The target is the disintegrin domain of a zinc metalloproteinase/disintegrin from the pit viper Protobothrops flavoviridis.

Target sequence: TPVSGNEFLEAGEECDCGSPSNPCCDAATCKLRPGAQCADGLCCDQCRFKKKRTICRIARGDFPDDRCTGLSNDCPRWNDL

The starting design is a helical minibinder of 94 residues: HKKKLKKARKELIAVVKEMIKINEAALKAAENAGGADPDEIQLLKSDIKDLKKILKRLKKPVSLRQVLKAVKYMMENDLAPEEELEEIKKIITH

This is the structural model for those sequences.
């Protein structure tokens, strides 16, 4: 473990322990399963981050759609109305 | 201040217009080459579309916050050289 005597996980590596239906999450530990990058979020697909530039939120105005970064399960909100 | 907004908006519009020109030329060259990678063509088209929407938004009334968001969006999506975008960001934050 990265921290001696502690079982804390890095931010973004925690997931819902109460749902056995999420194959990306180890229900026993509340940690991402080995090889999983993410368990949920608009930019997570099958335990992996969605490809950079994937549209994850449609803009309502003249500003471009929000796109995945390829490095996070978050869909950044640039078109903040 | 209003002077910061006017300068940052003007500078960003200039960068966006130049990037549209560069990307449209690159797209034309790729299409004329006859063997260009379809993924490259789609990326160029997507970037041109994003740049044109940003330009349209900047030509309307904007706040300094909205100009900063446009700069950050362009940085995140590699729509212009980072050094040019950082210079505009400095106008807004200094």
């Amino acid at each position: 473990t990265p921290v001696s005597g502690n079982e804390f996980l890095e931010a973004g590596e925690e997931c819902d322990c109460g749902s056995p239906s999420n194959p990306c999450c180890d229900a026993a530990t509340c940690k991402l399963r080995p090889g999983a990058q993410c368990a949920d979020g608009l930019c997570c697909d099958q335990c992996r981050f969605k490809k950079k530039r994937t549209i994850c939120r449609i803009a309502r105005g003249d500003f471009p759609d929000d796109r995945c970064t390829g490095l996070s399960n978050d869909c950044p909100r640039w078109n903040d109305l | 201040h209003k002077k910061k907004l006017k300068k940052a908006r003007k500078e960003l519009i200039a960068v966006v217009k130049e990037m549209i020109k560069i990307n449209e030329a690159a797209l034309k060259a790729a299409e004329n080459a006859g063997g260009a990678d379809p993924d490259e063509i789609q990326l160029l088209k997507s970037d041109i579309k994003d740049l044109k929407k940003i330009l349209k938004r900047l030509k309307k009334p904007v706040s300094l916050r909205q100009v900063l968001k446009a700069v950050k969006y362009m940085m995140e999506n590699d729509l212009a050289p980072e050094e040019e975008l950082e210079e505009i960001k400095k106008i807004i934050t200094h």

The site is mostly loops. The target offers a basic patch (K52, R53, R67), acidic D62 and D65 flanking nonpolar F63 and P64, and a C-terminal stretch around W78. All structures and binding outcomes here are computed rather than measured. Each step applies swaps to the current lead, the best design so far, and residues belong to the binder unless marked as the target's.

In the starting design, D50 on helix 2 forms salt bridges with target R53 and R67 and touches target P64, while R65 on helix 3 pairs with target D80. Is D50Y+R65N enhancing, neutral or detrimental for affinity? Detrimental, by prediction. No reliable binding arrangement emerges, but removing charges that complement the target is a plausible cause.

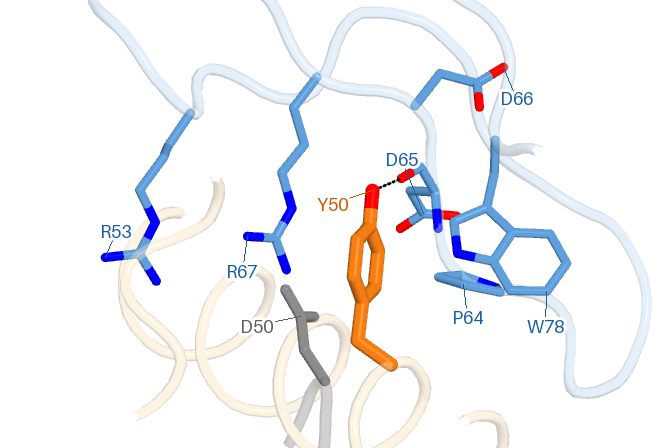
D50Y near target R53, P64 and R67, with the old side chain gray, the new one orange and target residues blue. Dashes in these pictures mark polar contacts in a single prediction; the text goes by what most predictions agree on, which may be fewer bonds.

S46 hydrogen-bonds to target R53 and R67, and K69 rests on target W78. Y73, on helix 3, lies against target F63, P64 and W78 and hydrogen-bonds to the target's R67 and D65 backbone. Is S46Y+K69Y+Y73L a weaker or stronger partner? Apparently neither, as modelled, so the lead stays. The pose is uncertain, and the swaps could be offsetting one another.

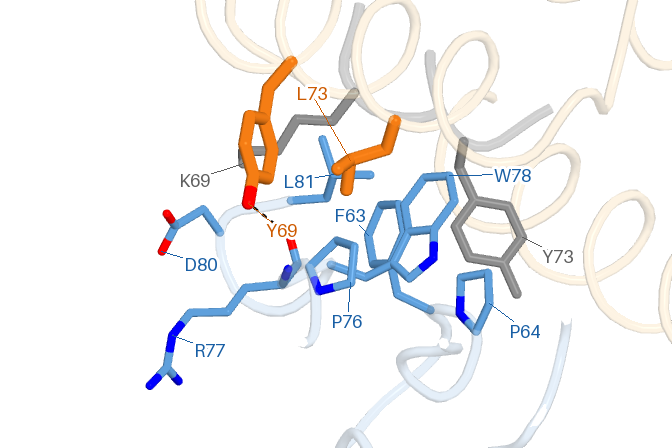
K69Y+Y73L beside target F63, P64 and W78.

D50 bridges to the target's arginines, and nearby K53 lies along target D62, F63 and P64. What does D50S+K53A do to the interaction? It is predicted to loosen it. The new contacts are unclear, though these short, neutral side chains probably give up both charge pairing and packing.

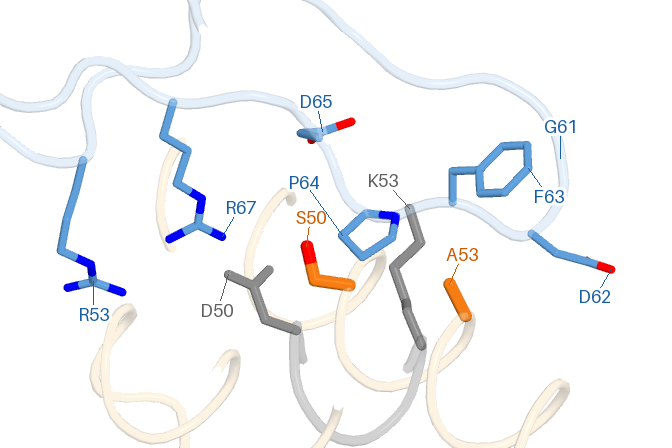
D50S+K53A with target R53, D62, F63, P64 and R67.

On helix 3, R65 pairs with target D80, while K69 and Y73 both touch target W78. Is R65F+K69M+Y73D a gain, a loss or a wash? A computed loss, with no dependable structure. One suspect is the aspartate, which brings a charge to where a ring covered nonpolar surface.

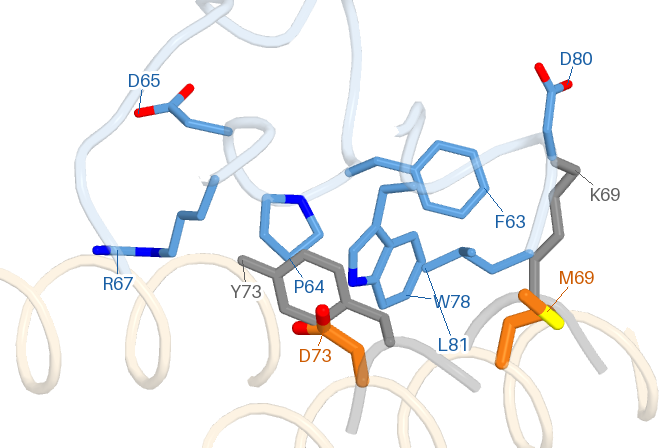
K69M+Y73D near target F63, P64 and W78.

D37 sits in a loop without a lasting target contact, and E76 on helix 3 touches target W78. Should D37S+E76M be avoided? No, predicted binding rises sharply, and this becomes the current lead.

M76 settles against target P76 and L81, nonpolar partners that likely suit methionine better than glutamate. Helix 2 also adjusts: L43 meets target R53 and D47 pairs with target R67, while D50 loses its bridge to target R53. The contacts point to M76, although D37S may contribute.

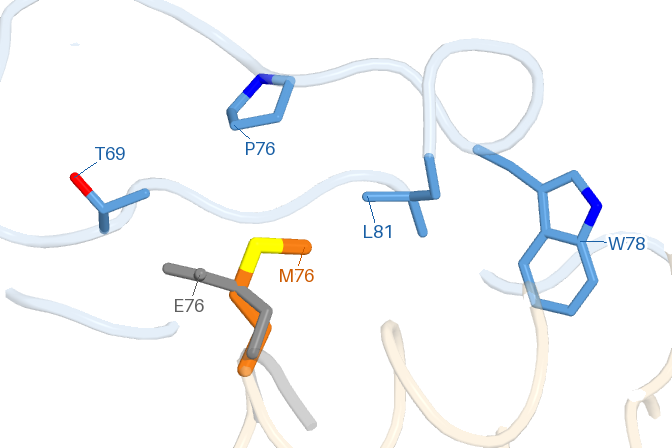
E76M among target T69, P76, W78 and L81.

In this lead, D50 pairs with target R67, A70 touches target W78, and Y73 lies against target P64, D65, W78 and L81. How would you classify D50Y+A70Y+Y73K: enhancing, neutral or detrimental? Strongly detrimental in the prediction. The binder cannot be placed with confidence; a lost salt bridge, a lost ring at 73 and crowding at 70 could all matter.

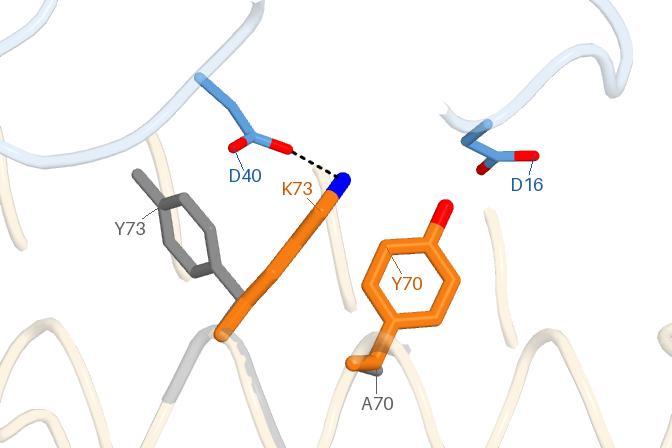
A70Y+Y73K with the old binder laid onto the new pose, near target D16 and D40.

L43 leans on target R53, and M76 on target P76 and L81. Does L43Q+M76Q make a weaker or stronger partner? Much weaker, the modelling suggests. Q43 only grazes target R53, while Q76 touches target T69 and makes a backbone hydrogen bond with target K52. Polar amides seem poor substitutes for the nonpolar packing, though the two swaps cannot be separated.

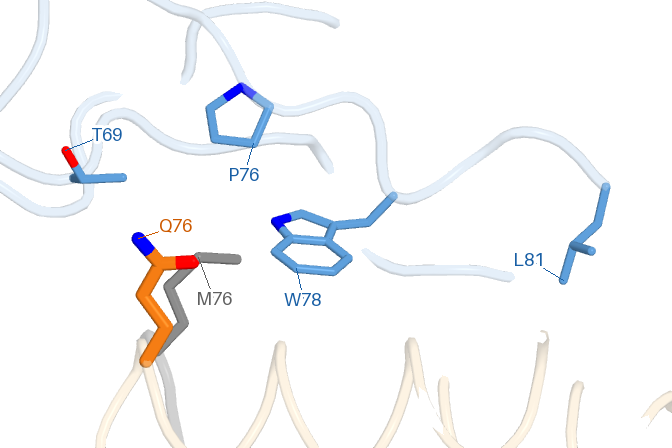
M76Q with target T69, P76 and L81.

Neither L5 on helix 1 nor R65 holds a steady target contact in the current lead. What does L5A+R65K do to the interaction? It tightens the predicted interaction slightly, and both swaps carry forward. The new residues make no lasting contact either, so the interface does not explain the gain.

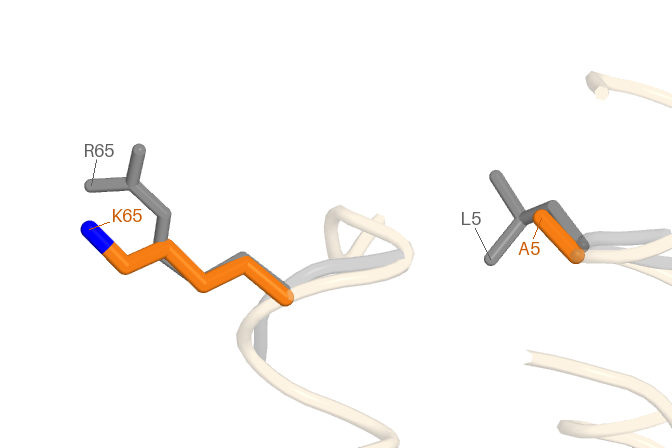
L5A+R65K, with no target residue close enough to draw.

E84 and K89 sit on helix 4, without regular target partners. A quick check on E84G+K89E: gain, loss or wash? A computed wash, leaving the lead unchanged. Both positions stay out of the interface, and elsewhere R57 replaces K56 in a salt bridge to target D62, possibly an even trade.

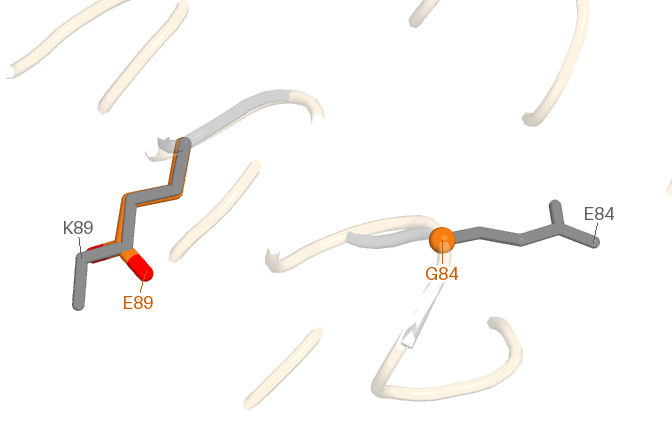
E84G+K89E, with no target residue in drawing range.

Y73 combines ring packing with hydrogen bonds to the target's R67 and D65 backbone, and loop residue D78 pairs with target K52. Should Y73H+D78Y be avoided? Yes, predicted binding drops steeply. The pose is unresolved, but histidine offers less nonpolar surface, and tyrosine at 78 cannot supply the negative charge that suits a lysine.

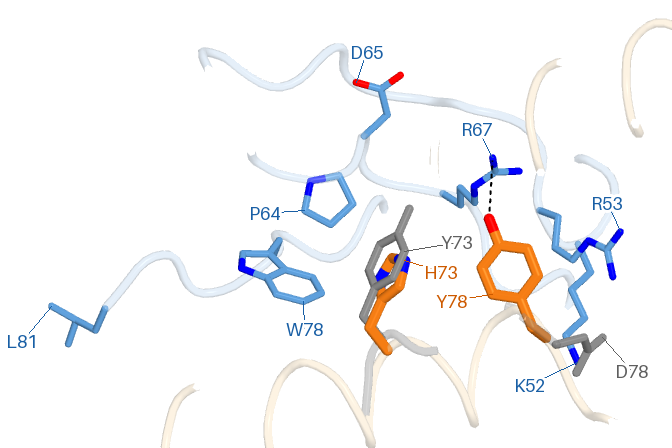
Y73H+D78Y near target K52, P64, D65 and W78.

K53 touches target D62 and F63, while Y73 spans target P64, D65, W78 and L81. Is the effect of K53W+Y73W enhancing, neutral or detrimental? Detrimental to modelled affinity. W53 adds contacts with target P64 and W78, and W73 reaches target D66 and R77, but the tyrosine's hydrogen bonds are gone. Broader contact apparently need not mean a better fit.

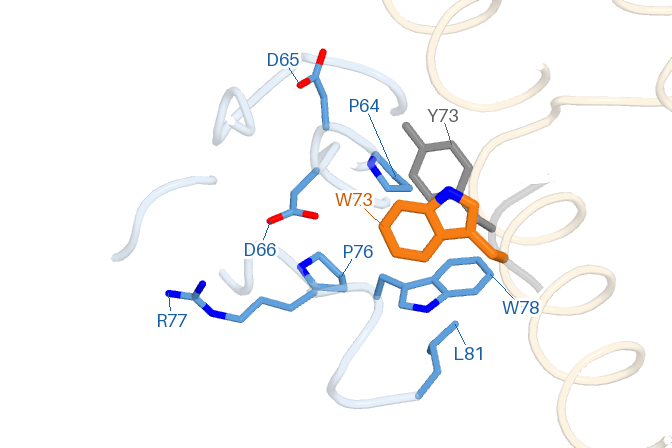
Y73W among target P64, D66, R77, W78 and L81.

R57 on helix 2 rests against target D62 and F63, and Y73 makes its ring contacts and hydrogen bonds. Is the R57W+Y73I variant a weaker or stronger partner? Far weaker, it appears from the prediction, and its placement is unreliable. Branched isoleucine may fit the tyrosine's space poorly, or tryptophan may crowd the target's loop.

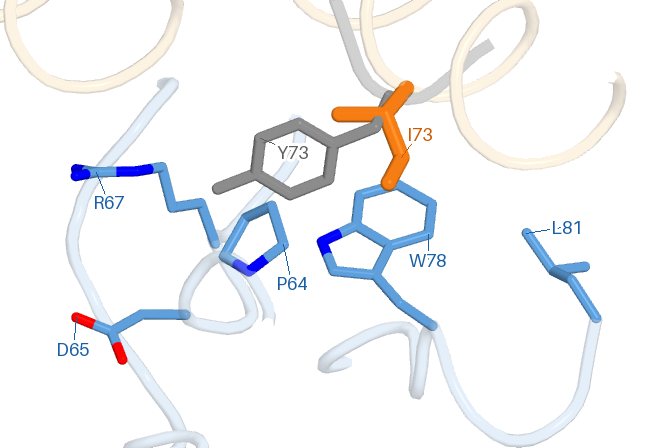
Y73I beside target P64, D65, R67 and W78.

R57 touches target D62 and F63. K69 lies on target W78 and L81 and hydrogen-bonds to the backbone of target N79 and L81. How does R57L+K69L affect the interaction? Not notably; the predicted interaction holds, and the lead stays. L57 meets target F63 and W78, and L69 keeps target W78 and L81. Hydrocarbon packing may matter more than charge at these positions.

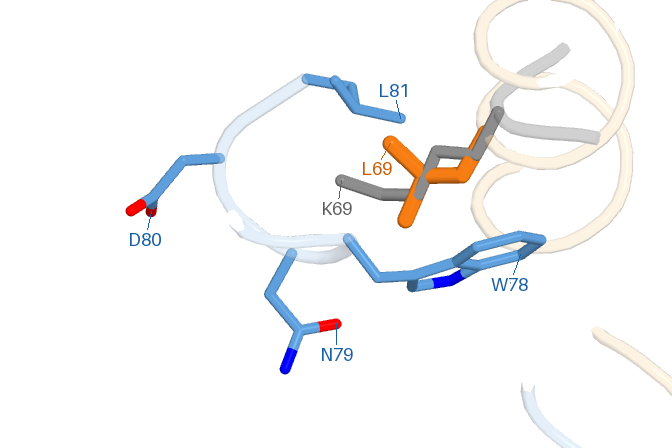
K69L with target W78, N79 and L81.

H1 at the N-terminus, I22 on helix 1 and K89 on helix 4 have no persistent target contacts. Is H1N+I22E+K89E a gain, a loss or a wash? A predicted wash, and the swaps are not kept. None of the new residues engages the target, and contact shifts elsewhere seem to cancel.

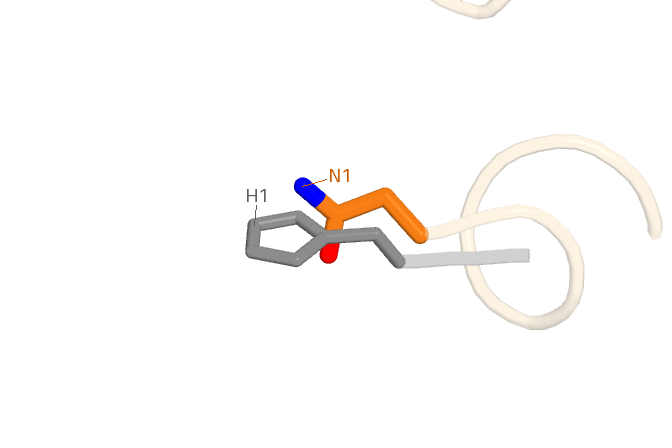
H1N, with no target residue near enough to show.

S46 on helix 2 makes a backbone hydrogen bond with target R67, while H1 and helix 1's V16 lack steady contacts. Should H1N+V16T+S46A be avoided? No, it boosts predicted binding and becomes the current lead.

A46 only brushes target R53 and R67, and N1 and T16 stay out of contact. However, D50 regains its bridge to target R53 and no longer sits close to the like charge of target D65, although D47 loses its bridge to target R67. Better charge pairing may explain the gain, but no single swap can be credited.

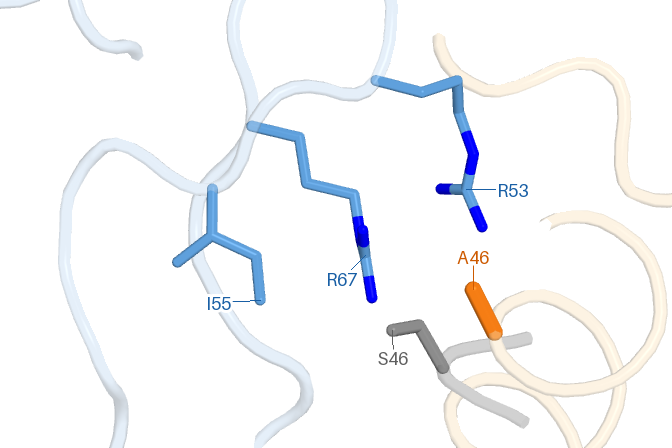
S46A near target R53, I55 and R67.

A46 skims the target's arginines, and N77 on helix 3 both touches and hydrogen-bonds to target R53. Would you call A46W+N77W enhancing, neutral or detrimental? Severely detrimental, as computed. No trustworthy pose results, but two bulky rings may crowd the basic patch while removing the asparagine's hydrogen bond.

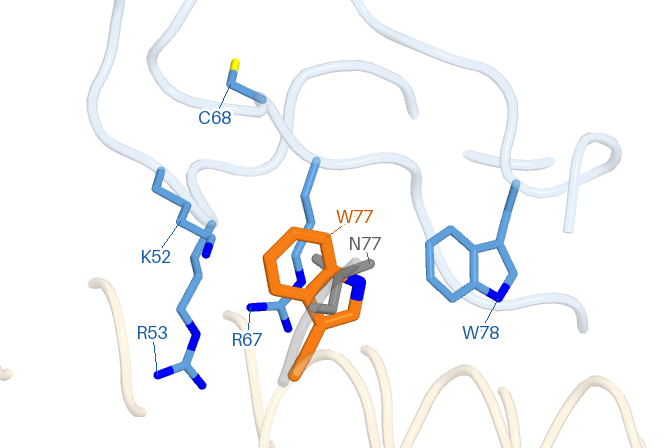
N77W beside target K52, R53 and R67.

K53 stretches across target D62, F63 and P64, and N77 holds target R53. Does K53N+N77D give a weaker or stronger partner? Much weaker, by prediction. An aspartate near an arginine sounds attractive, but the structure is too uncertain to show any pairing. The shorter residue at 53 may forfeit packing, and D77 may repel the binder's own D78.

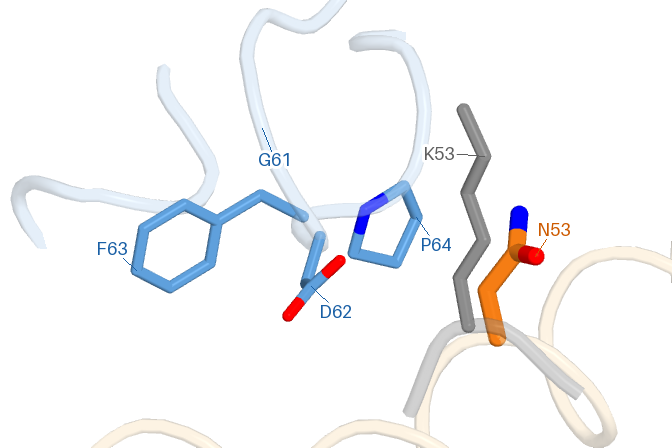
K53N with target D62, F63 and P64.

L43 rests on target R53, and loop residue K60 pairs with target D62. What does L43D+K60R do to the interaction? It greatly loosens the modelled interaction, leaving the geometry in doubt. Since K60R preserves the charge, losing leucine is the likelier cause, consistent with the earlier step containing L43Q.

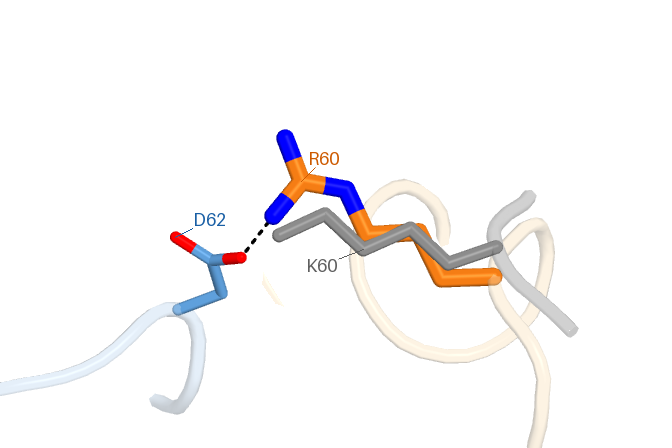
K60R beside target D62.

The best design overall carries H1N+L5A+V16T+D37S+S46A+R65K+E76M. It is predicted to bind far better than the start, with a confidently modelled interface.

Final sequence: NKKKAKKARKELIAVTKEMIKINEAALKAAENAGGASPDEIQLLKADIKDLKKILKRLKKPVSLKQVLKAVKYMMMNDLAPEEELEEIKKIITH

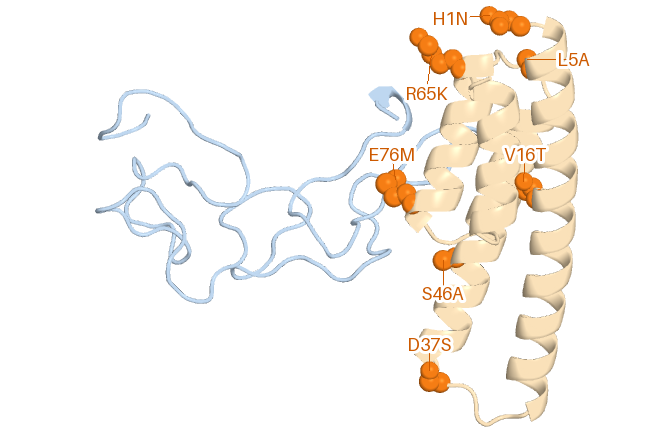
The whole final complex, with the target pale blue, the binder pale orange and side chains that differ from the start as orange spheres.

The predictions favor a binder that matches the target's loop charges with helix 2 and covers its nonpolar C-terminal residues with helix 3. Acids face the basic patch: D47 and D50 pair with target R53, D50 also with target R67, and loop residue D78 with target K52. Nonpolar L43 and the neutral amide of N77 complete the setting around target R53, with small alanine at 46. K49 and K60 pair with target D65 and D62 respectively, while the long side chain of K53 covers target D62, F63 and P64.

On helix 3, the favored residues are methionine at 76, against target P76 and L81, and tyrosine at 73, which covers target P64, W78 and L81 while hydrogen-bonding to the target's D65 backbone. Positions 57 and 69 tolerate leucine.

The predictions discourage removing the acid at 50, placing polar residues at 43 or 76, and replacing K53 or N77. Replacing Y73 is also risky, since only the combination containing leucine there breaks even, and every step introducing tryptophan fares worse. Because all swaps come in groups, these preferences for individual positions remain inferences.